# Substitutions in a minibinder against a TetR-like domain

The starting design is a 66-residue minibinder that lays two helices across a TetR-like C-terminal domain-containing protein from Bacillales. All structures and binding effects here are computed, and only experiments could confirm them.

Target: MLSSKGAPTFRTSFLTFVIEELEADVVTTTGLNEGLSHEIVLRFFGAAIVEIVEAWITGGLTEPAEVVARQMGSLLDRNL

Starting design: MSRRRRRSRAVEKLRFVLTILEAMKTFVKRAFGDGDGGEEAEKIIEKLEELIEAVREWMRERERRS

A model of the two together, with the target as the first chain:
């Protein structure tokens, strides 16, 4: 159930679950980041996208869904 | 070379975002679907589905451009 430090444990589990799904489905080591660790690249971009999505869900970003989706994709296209 | 590489990367990038969104939705359903946070979880899932649809619409647009 909950502990006095449950929030940090929840976020860590959340990110771990997402990263594990990415490792199962996505190849990210071709192109701009060739030669870098696959895990580092996945964690870098995965955590960034998760943060953007959380910010949008909680109202920290007020852009429409279409804008957020396109800009996340554009960031990956330019950097991944 | 550049056009082919760009299209392949574009599809891969959209799948990357989609995979994250689907995983987030799955995690929220598992973490809160049975518990006291069901109403908030449902709101989060609705917003995630809105983003998922936006990504899928963009994927269709990119496929059309090829």
């Amino acid at each position: 159930m909950l502990s006095s430090k449950g929030a940090p444990t929840f976020r860590t589990s959340f990110l771990t679950f997402v990263i594990e799904e990415l490792e199962a489905d996505v190849v990210t080591t071709t192109g701009l980041n060739e030669g870098l660790s696959h895990e580092i690249v996945l964690r870098f971009f995965g955590a960034a996208i998760v943060e953007i999505v959380e910010a949008w869900i909680t109202g920290g970003l007020t852009e429409p869904a279409e804008v957020v989706a396109r800009q996340m994709g554009s960031l990956l296209d330019r950097n991944l | 070379m550049s056009r082919r590489r760009r299209r392949s990367r574009a599809v891969e990038k959209l799948r990357f975002v989609l995979t994250i969104l689907e995983a987030m939705k799955t995690f929220v359903k598992r973490a809160f679907g049975d518990g006291d946070g069901g109403e908030e979880a449902e709101k989060i899932i609705e917003k995630l589905e809105e983003l998922i649809e936006a990504v899928r619409e963009w994927m269709r647009e990119r496929e059309r451009r090829s």

On the binder's first helix, Phe16, Ile20, Met24 and Phe27 cover a hydrophobic target surface that includes Phe14, Phe17, Leu22, Ile49 and Val53. The second helix runs from target Trp56 and Ile57 to Arg70. Each design below modifies the best so far, called the reference.

## Phe16→His + Ala23→Pro

Is this pair favourable or unfavourable for binding?

Prediction: Strongly unfavourable.

Binder Phe16 nestles against target Leu22, Leu42, Phe45 and Leu76, whereas histidine only grazes Val26 and Val27. Proline keeps target Phe17 but loses Val18 and Glu21. Lost hydrophobic contact and a proline-strained helix may both contribute.

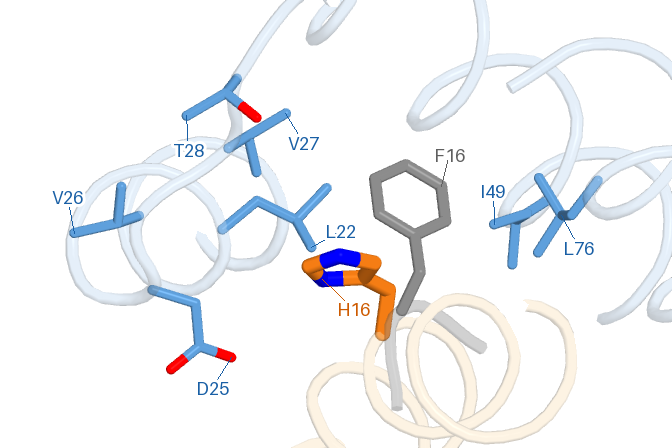
Phe16→His near target Leu22, Val26 and Leu76, with the old side chain gray, the new orange and target residues blue. Here and below, any dashes link polar atoms that lie close in one sampled model; a bond that most other predictions lack is treated as absent in the text.

## Arg9→His + Ala10→Tyr

Were the binder to carry these substitutions, how would it fare?

Prediction: Likely better than the reference. Both are carried forward.

Binder Ala10 hardly reaches target Asp77; tyrosine lies against Gly73 and Asp77 and hydrogen-bonds to the Ser74 backbone. Binder His9 makes no lasting contact, so tyrosine seems the likelier contributor, though neither is tested alone.

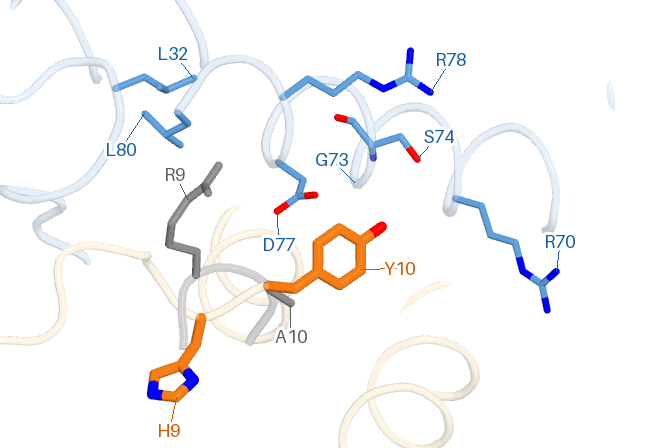
Arg9→His + Ala10→Tyr near target Gly73, Ser74 and Asp77.

## Ala31→Ile + Trp58→Glu

Should we expect this pair to boost binding?

Prediction: Yes, a boost is likely. This design becomes the reference.

Isoleucine rests on target Phe10, which alanine only brushes. Glutamate keeps tryptophan's contact with target Arg70 and adds a salt bridge. Fuller hydrophobic packing, complementary charge or both could explain the gain.

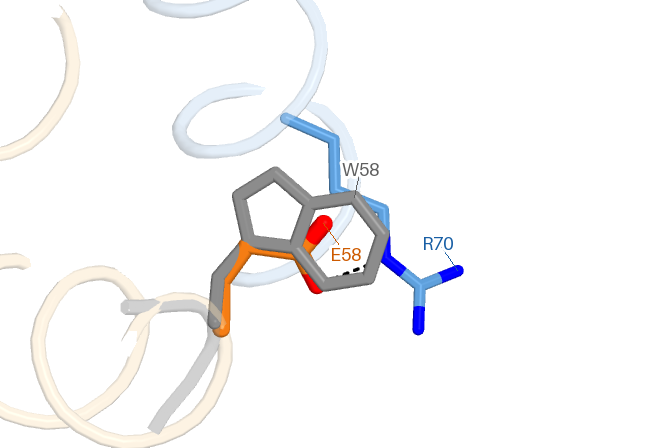
Trp58→Glu beside target Arg70.

## Phe16→Leu + Phe32→Leu

How does this design fare against the reference?

Prediction: About equally, so the reference stays.

Binder Leu16 trades phenylalanine's broad hydrophobic patch for target Val27, while binder Leu32 gains target Phe10. The changes may offset each other, or both may matter little.

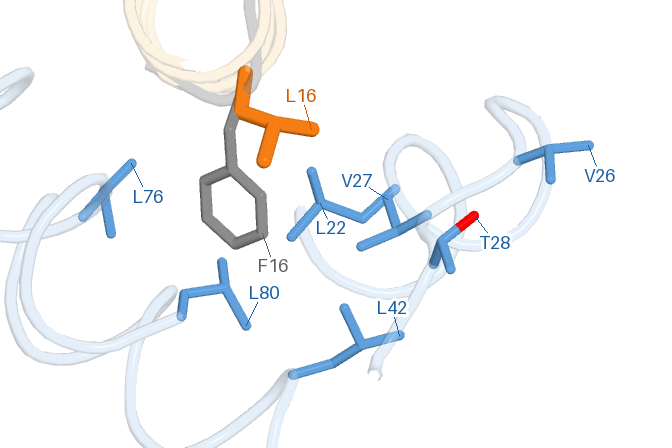
Phe16→Leu near target Leu22, Val27 and Leu76.

## Leu21→Tyr + Met24→Ser

What happens to binding in this design?

Prediction: It likely falls sharply.

Methionine spans target Phe14, Val50 and Val53; small, polar serine reaches only Phe14, probably leaving hydrophobic surface uncovered. Tyrosine retains leucine's contact with target Val53, but its bulk may disturb the fit. Binder Phe16 and Val17 also lose contacts.

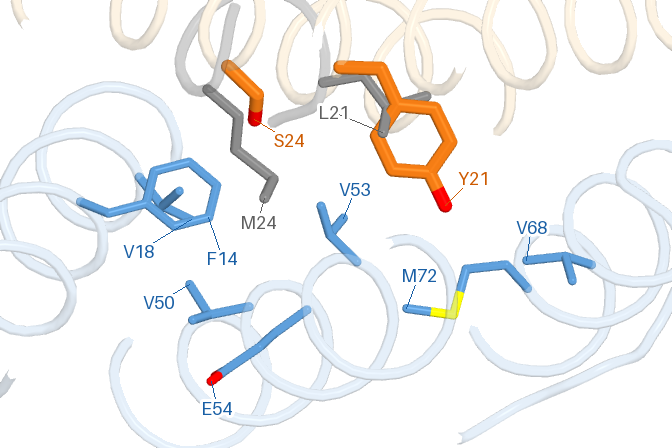
Leu21→Tyr + Met24→Ser near target Phe14, Val50 and Val53.

## Ile20→Asn + Asp36→Glu

Are these substitutions favourable or unfavourable?

Prediction: Unfavourable.

Asparagine keeps target Ile49 and hydrogen-bonds to the Gly46 backbone, but gives up isoleucine's contacts with Val18 and Leu22. The bond apparently cannot repay that loss. Binder position 36, in a loop, has no stable target contact before or after.

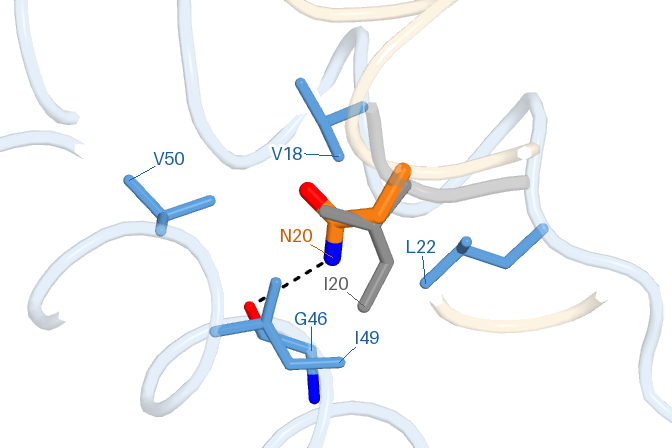
Ile20→Asn among target Val18, Leu22, Gly46 and Ile49.

## Tyr10→Trp + Thr19→Phe

How would a binder with these larger side chains fare?

Prediction: Likely worse than the reference.

Tryptophan adds packing against target Ser74, and phenylalanine against Glu21. However, binder Ile20 loses target Val18 and Leu22, suggesting that extra bulk at the edge unsettles the central packing.

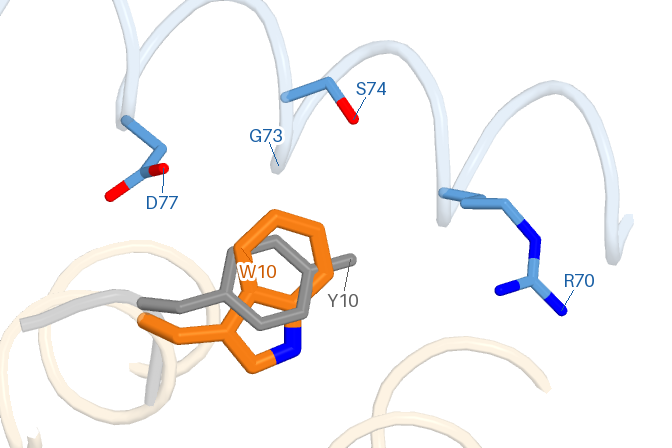
Tyr10→Trp near target Gly73, Ser74 and Asp77.

## Lys47→Glu + Leu51→Ile

Should we expect stronger binding from this pair?

Prediction: No, expect a decline.

Glutamate keeps target Ile57 but loses lysine's contact with Trp56. Isoleucine retains target Trp56, Val68 and Met72 but loses Val53, Ala65 and Ala69. Branching nearer the backbone may suit this patch less well than leucine's shape.

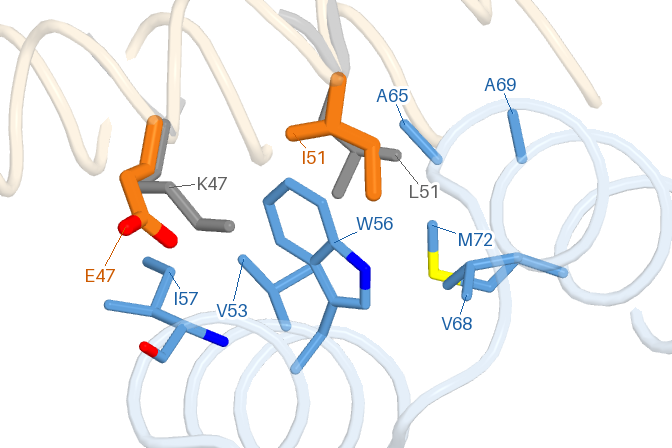
Lys47→Glu + Leu51→Ile near target Trp56, Ile57 and Val68.

## Ile20→Glu + Leu21→Phe

How does this design compare with the reference?

Prediction: It fares much worse.

Glutamate loses target Val18 and places a charge against hydrophobic Leu22 and Ile49, which is probably costly. Phenylalanine gains target Ile49 and Met72, but binder Val17 loses that same methionine, and binder Phe16 loses target Leu42 and Phe45.

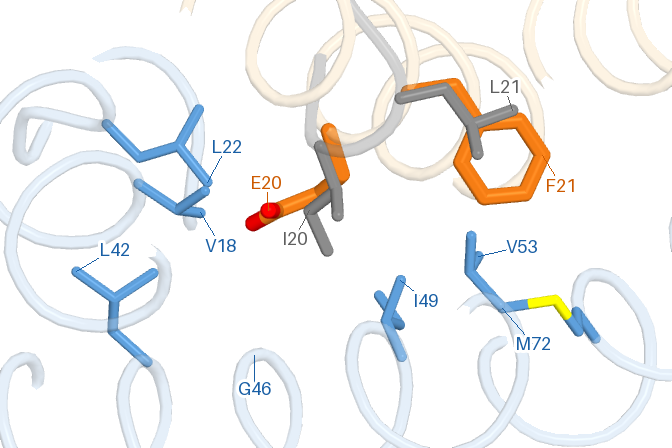
Ile20→Glu + Leu21→Phe near target Leu22, Ile49 and Met72.

## Lys13→Leu + Leu21→Arg

What do these substitutions do to binding?

Prediction: It likely drops steeply.

In the reference, binder Lys13 hydrogen-bonds to the target Leu80 backbone, and binder Leu21 touches target Val53. The new design cannot be placed reliably, so its contacts offer no explanation. Burying arginine's charge is one plausible cause.

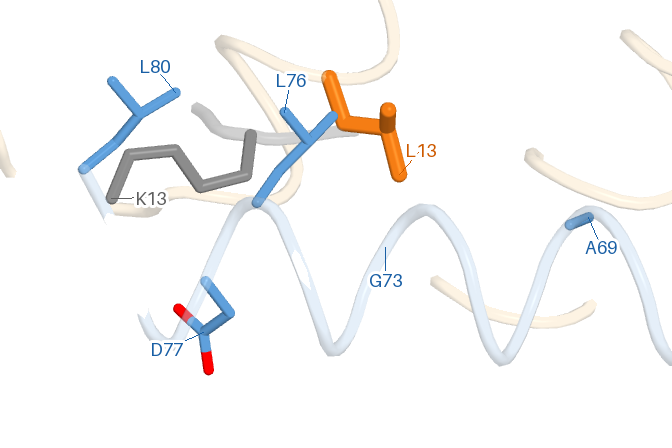
Lys13→Leu with target Leu76, Asp77 and Leu80.

## Phe16→Ile + Glu58→Asp

Is this combination favourable or unfavourable?

Prediction: Neither; it looks neutral, and the reference stays.

Aspartate preserves the salt bridge to target Arg70. Isoleucine keeps only target Leu76 from phenylalanine's patch, while binder Tyr10 gains a hydrogen bond to the target Arg70 backbone. A ring at binder position 16 appears dispensable.

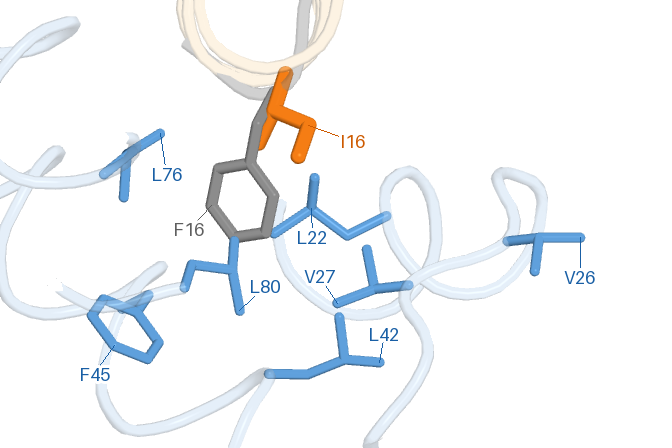
Phe16→Ile near target Leu22, Phe45 and Leu76.

## Tyr10→Ala + Leu51→Arg

Were the binder to carry this pair, how would it fare?

Prediction: Likely far worse than the reference.

Alanine loses tyrosine's contacts with target Gly73 and Asp77. The binder sits differently, with arginine forming a salt bridge to target Glu66 instead of filling leucine's hydrophobic patch. Either loss could contribute.

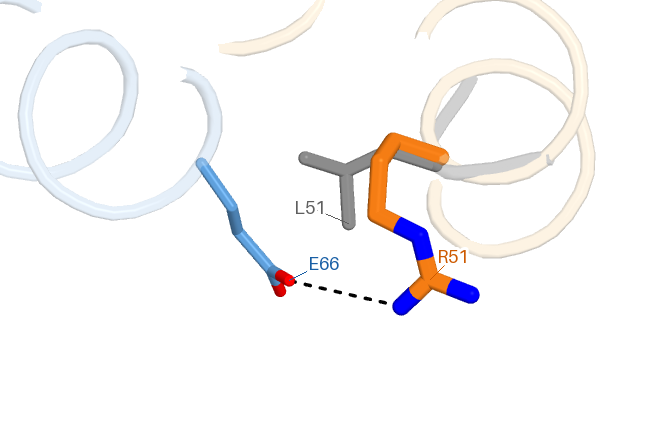
Leu51→Arg beside target Glu66, with the old binder overlaid on the new pose.

## Met24→Arg + Phe27→Met

Should these substitutions boost binding?

Prediction: No, a decline is likely.

Arginine gains target Phe10 and a salt bridge to Glu54 but loses Val50 and Val53. Binder Met27 keeps the ring's contacts with target Phe10, Phe14 and Phe17 but loses Ser13. The charge pair seems insufficient to offset the altered packing.

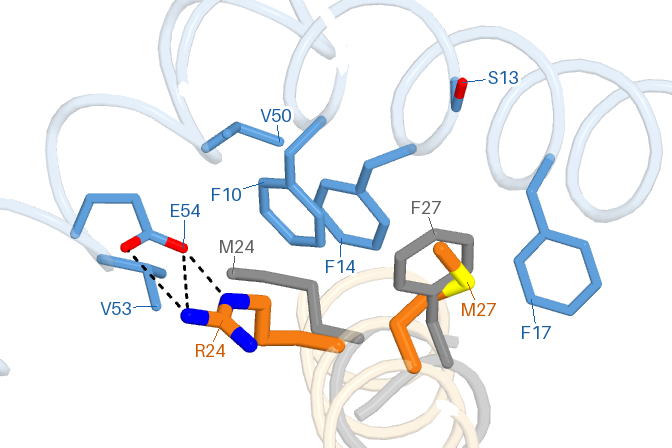
Met24→Arg + Phe27→Met near target Phe14, Phe17 and Glu54.

## Ala23→Glu + Leu51→Val

How does this design fare beside the reference?

Prediction: It fares worse.

Glutamate loses alanine's contact with target Phe17 and sits close to Glu21, where like charges probably repel. Valine, shorter than leucine, only skims target Trp56, Ala65, Ala69 and Met72.

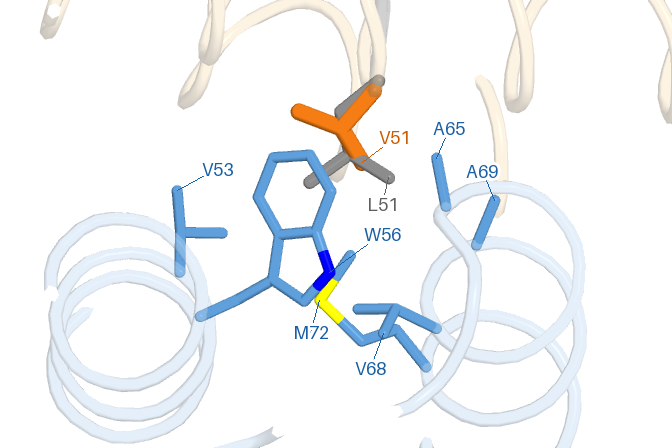
Leu51→Val near target Trp56, Ala65 and Met72.

## Lys13→Leu + Phe27→Pro

What happens to binding with this pair?

Prediction: It likely goes down.

Leucine preserves lysine's packing, but its side chain cannot hydrogen-bond to the target Leu80 backbone. Proline loses phenylalanine's contacts with target Phe10 and Ser13 and may also destabilize the helix.

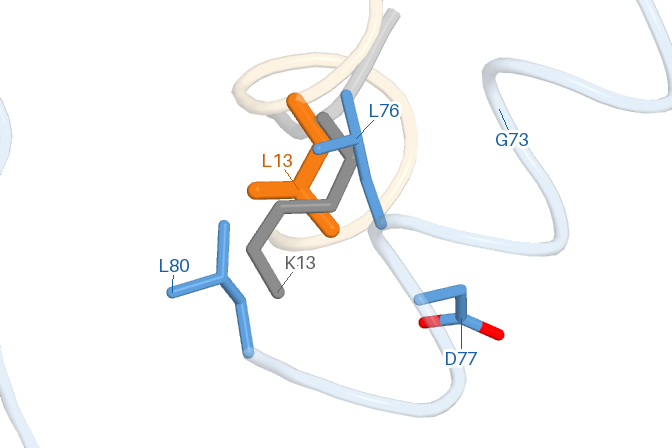
Lys13→Leu near target Leu76, Asp77 and Leu80.

## Tyr10→Arg + Leu51→Tyr

Is this pairing favourable or unfavourable for binding?

Prediction: Very unfavourable.

Arginine loses target Gly73 and scarcely meets Asp77. Binder Tyr51 keeps all of leucine's partners, though its larger, more polar ring may fit them poorly. New salt bridges from binder Lys13 and Arg62 to target Asp77 also appear, so contacts only partly explain the drop.

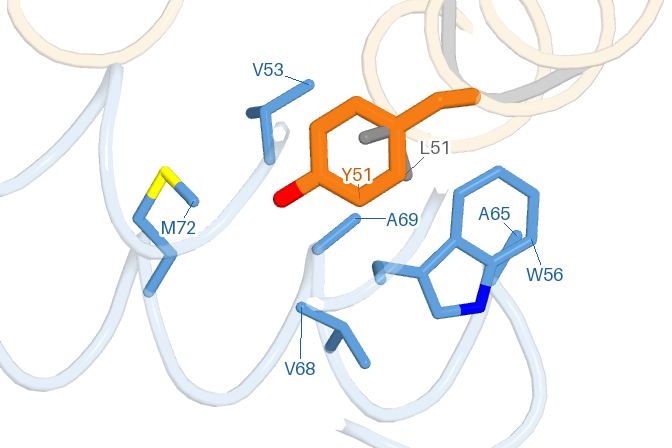
Leu51→Tyr among target Val53, Trp56 and Met72.

## Lys13→Leu + Leu51→Lys

How would the binder fare with these substitutions?

Prediction: Likely on par with the reference, which is retained.

The binder shifts position. Its Leu13 meets target Gly73 instead of Leu76, Asp77 and Leu80, and its Lys51 lies against target Trp56 and Ile57, leaving most of leucine's patch. The contacts do not explain why this is tolerated.

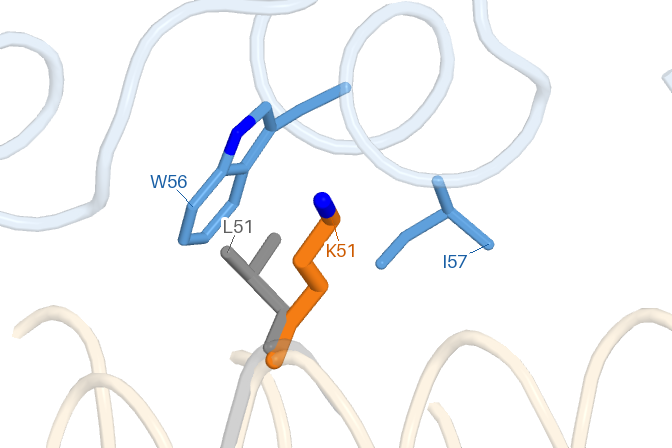
Leu51→Lys near target Trp56 and Ile57, with the old binder overlaid on the new pose.

## What this target wants from a binder

The best design carries Arg9→His + Ala10→Tyr + Ala31→Ile + Trp58→Glu. It has a confidently modelled interface and is predicted to bind far better than the start.

Final design: MSRRRRRSHYVEKLRFVLTILEAMKTFVKRIFGDGDGGEEAEKIIEKLEELIEAVREEMRERERRS

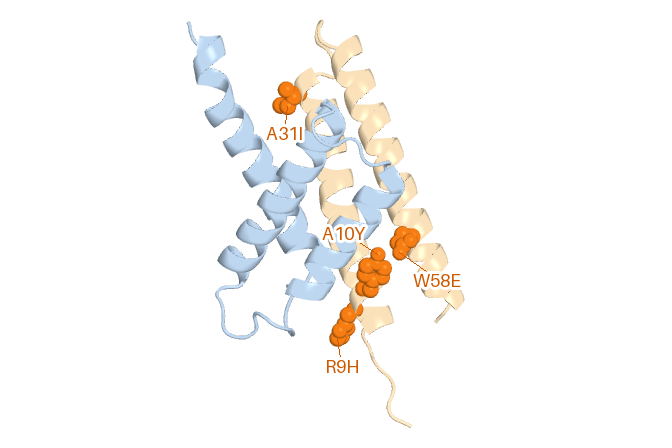
The final complex, with the target pale blue, the binder pale orange and side chains that differ from the start as orange spheres.

The predictions favor a hydrophobic centre built from binder Ile20, Leu21, Met24, Phe27 and Leu51, with small Ala23 alongside. Around it they favor tyrosine at 10 against target Gly73 and Asp77, isoleucine at 31 against target Phe10, and an acidic residue at 58 facing target Arg70. Binder position 16 appears to accept phenylalanine, leucine or isoleucine. Because substitutions come in pairs, these individual preferences remain inferences.

The predictions disfavor proline in the first helix, polar or charged residues at 20 and 24, larger residues at 21, and negative charge beside target Glu21. Every design replacing binder Leu51 is predicted to bind less well, except the lysine design, which sits differently. A new salt bridge or hydrogen bond looks most useful when the hydrophobic packing stays intact.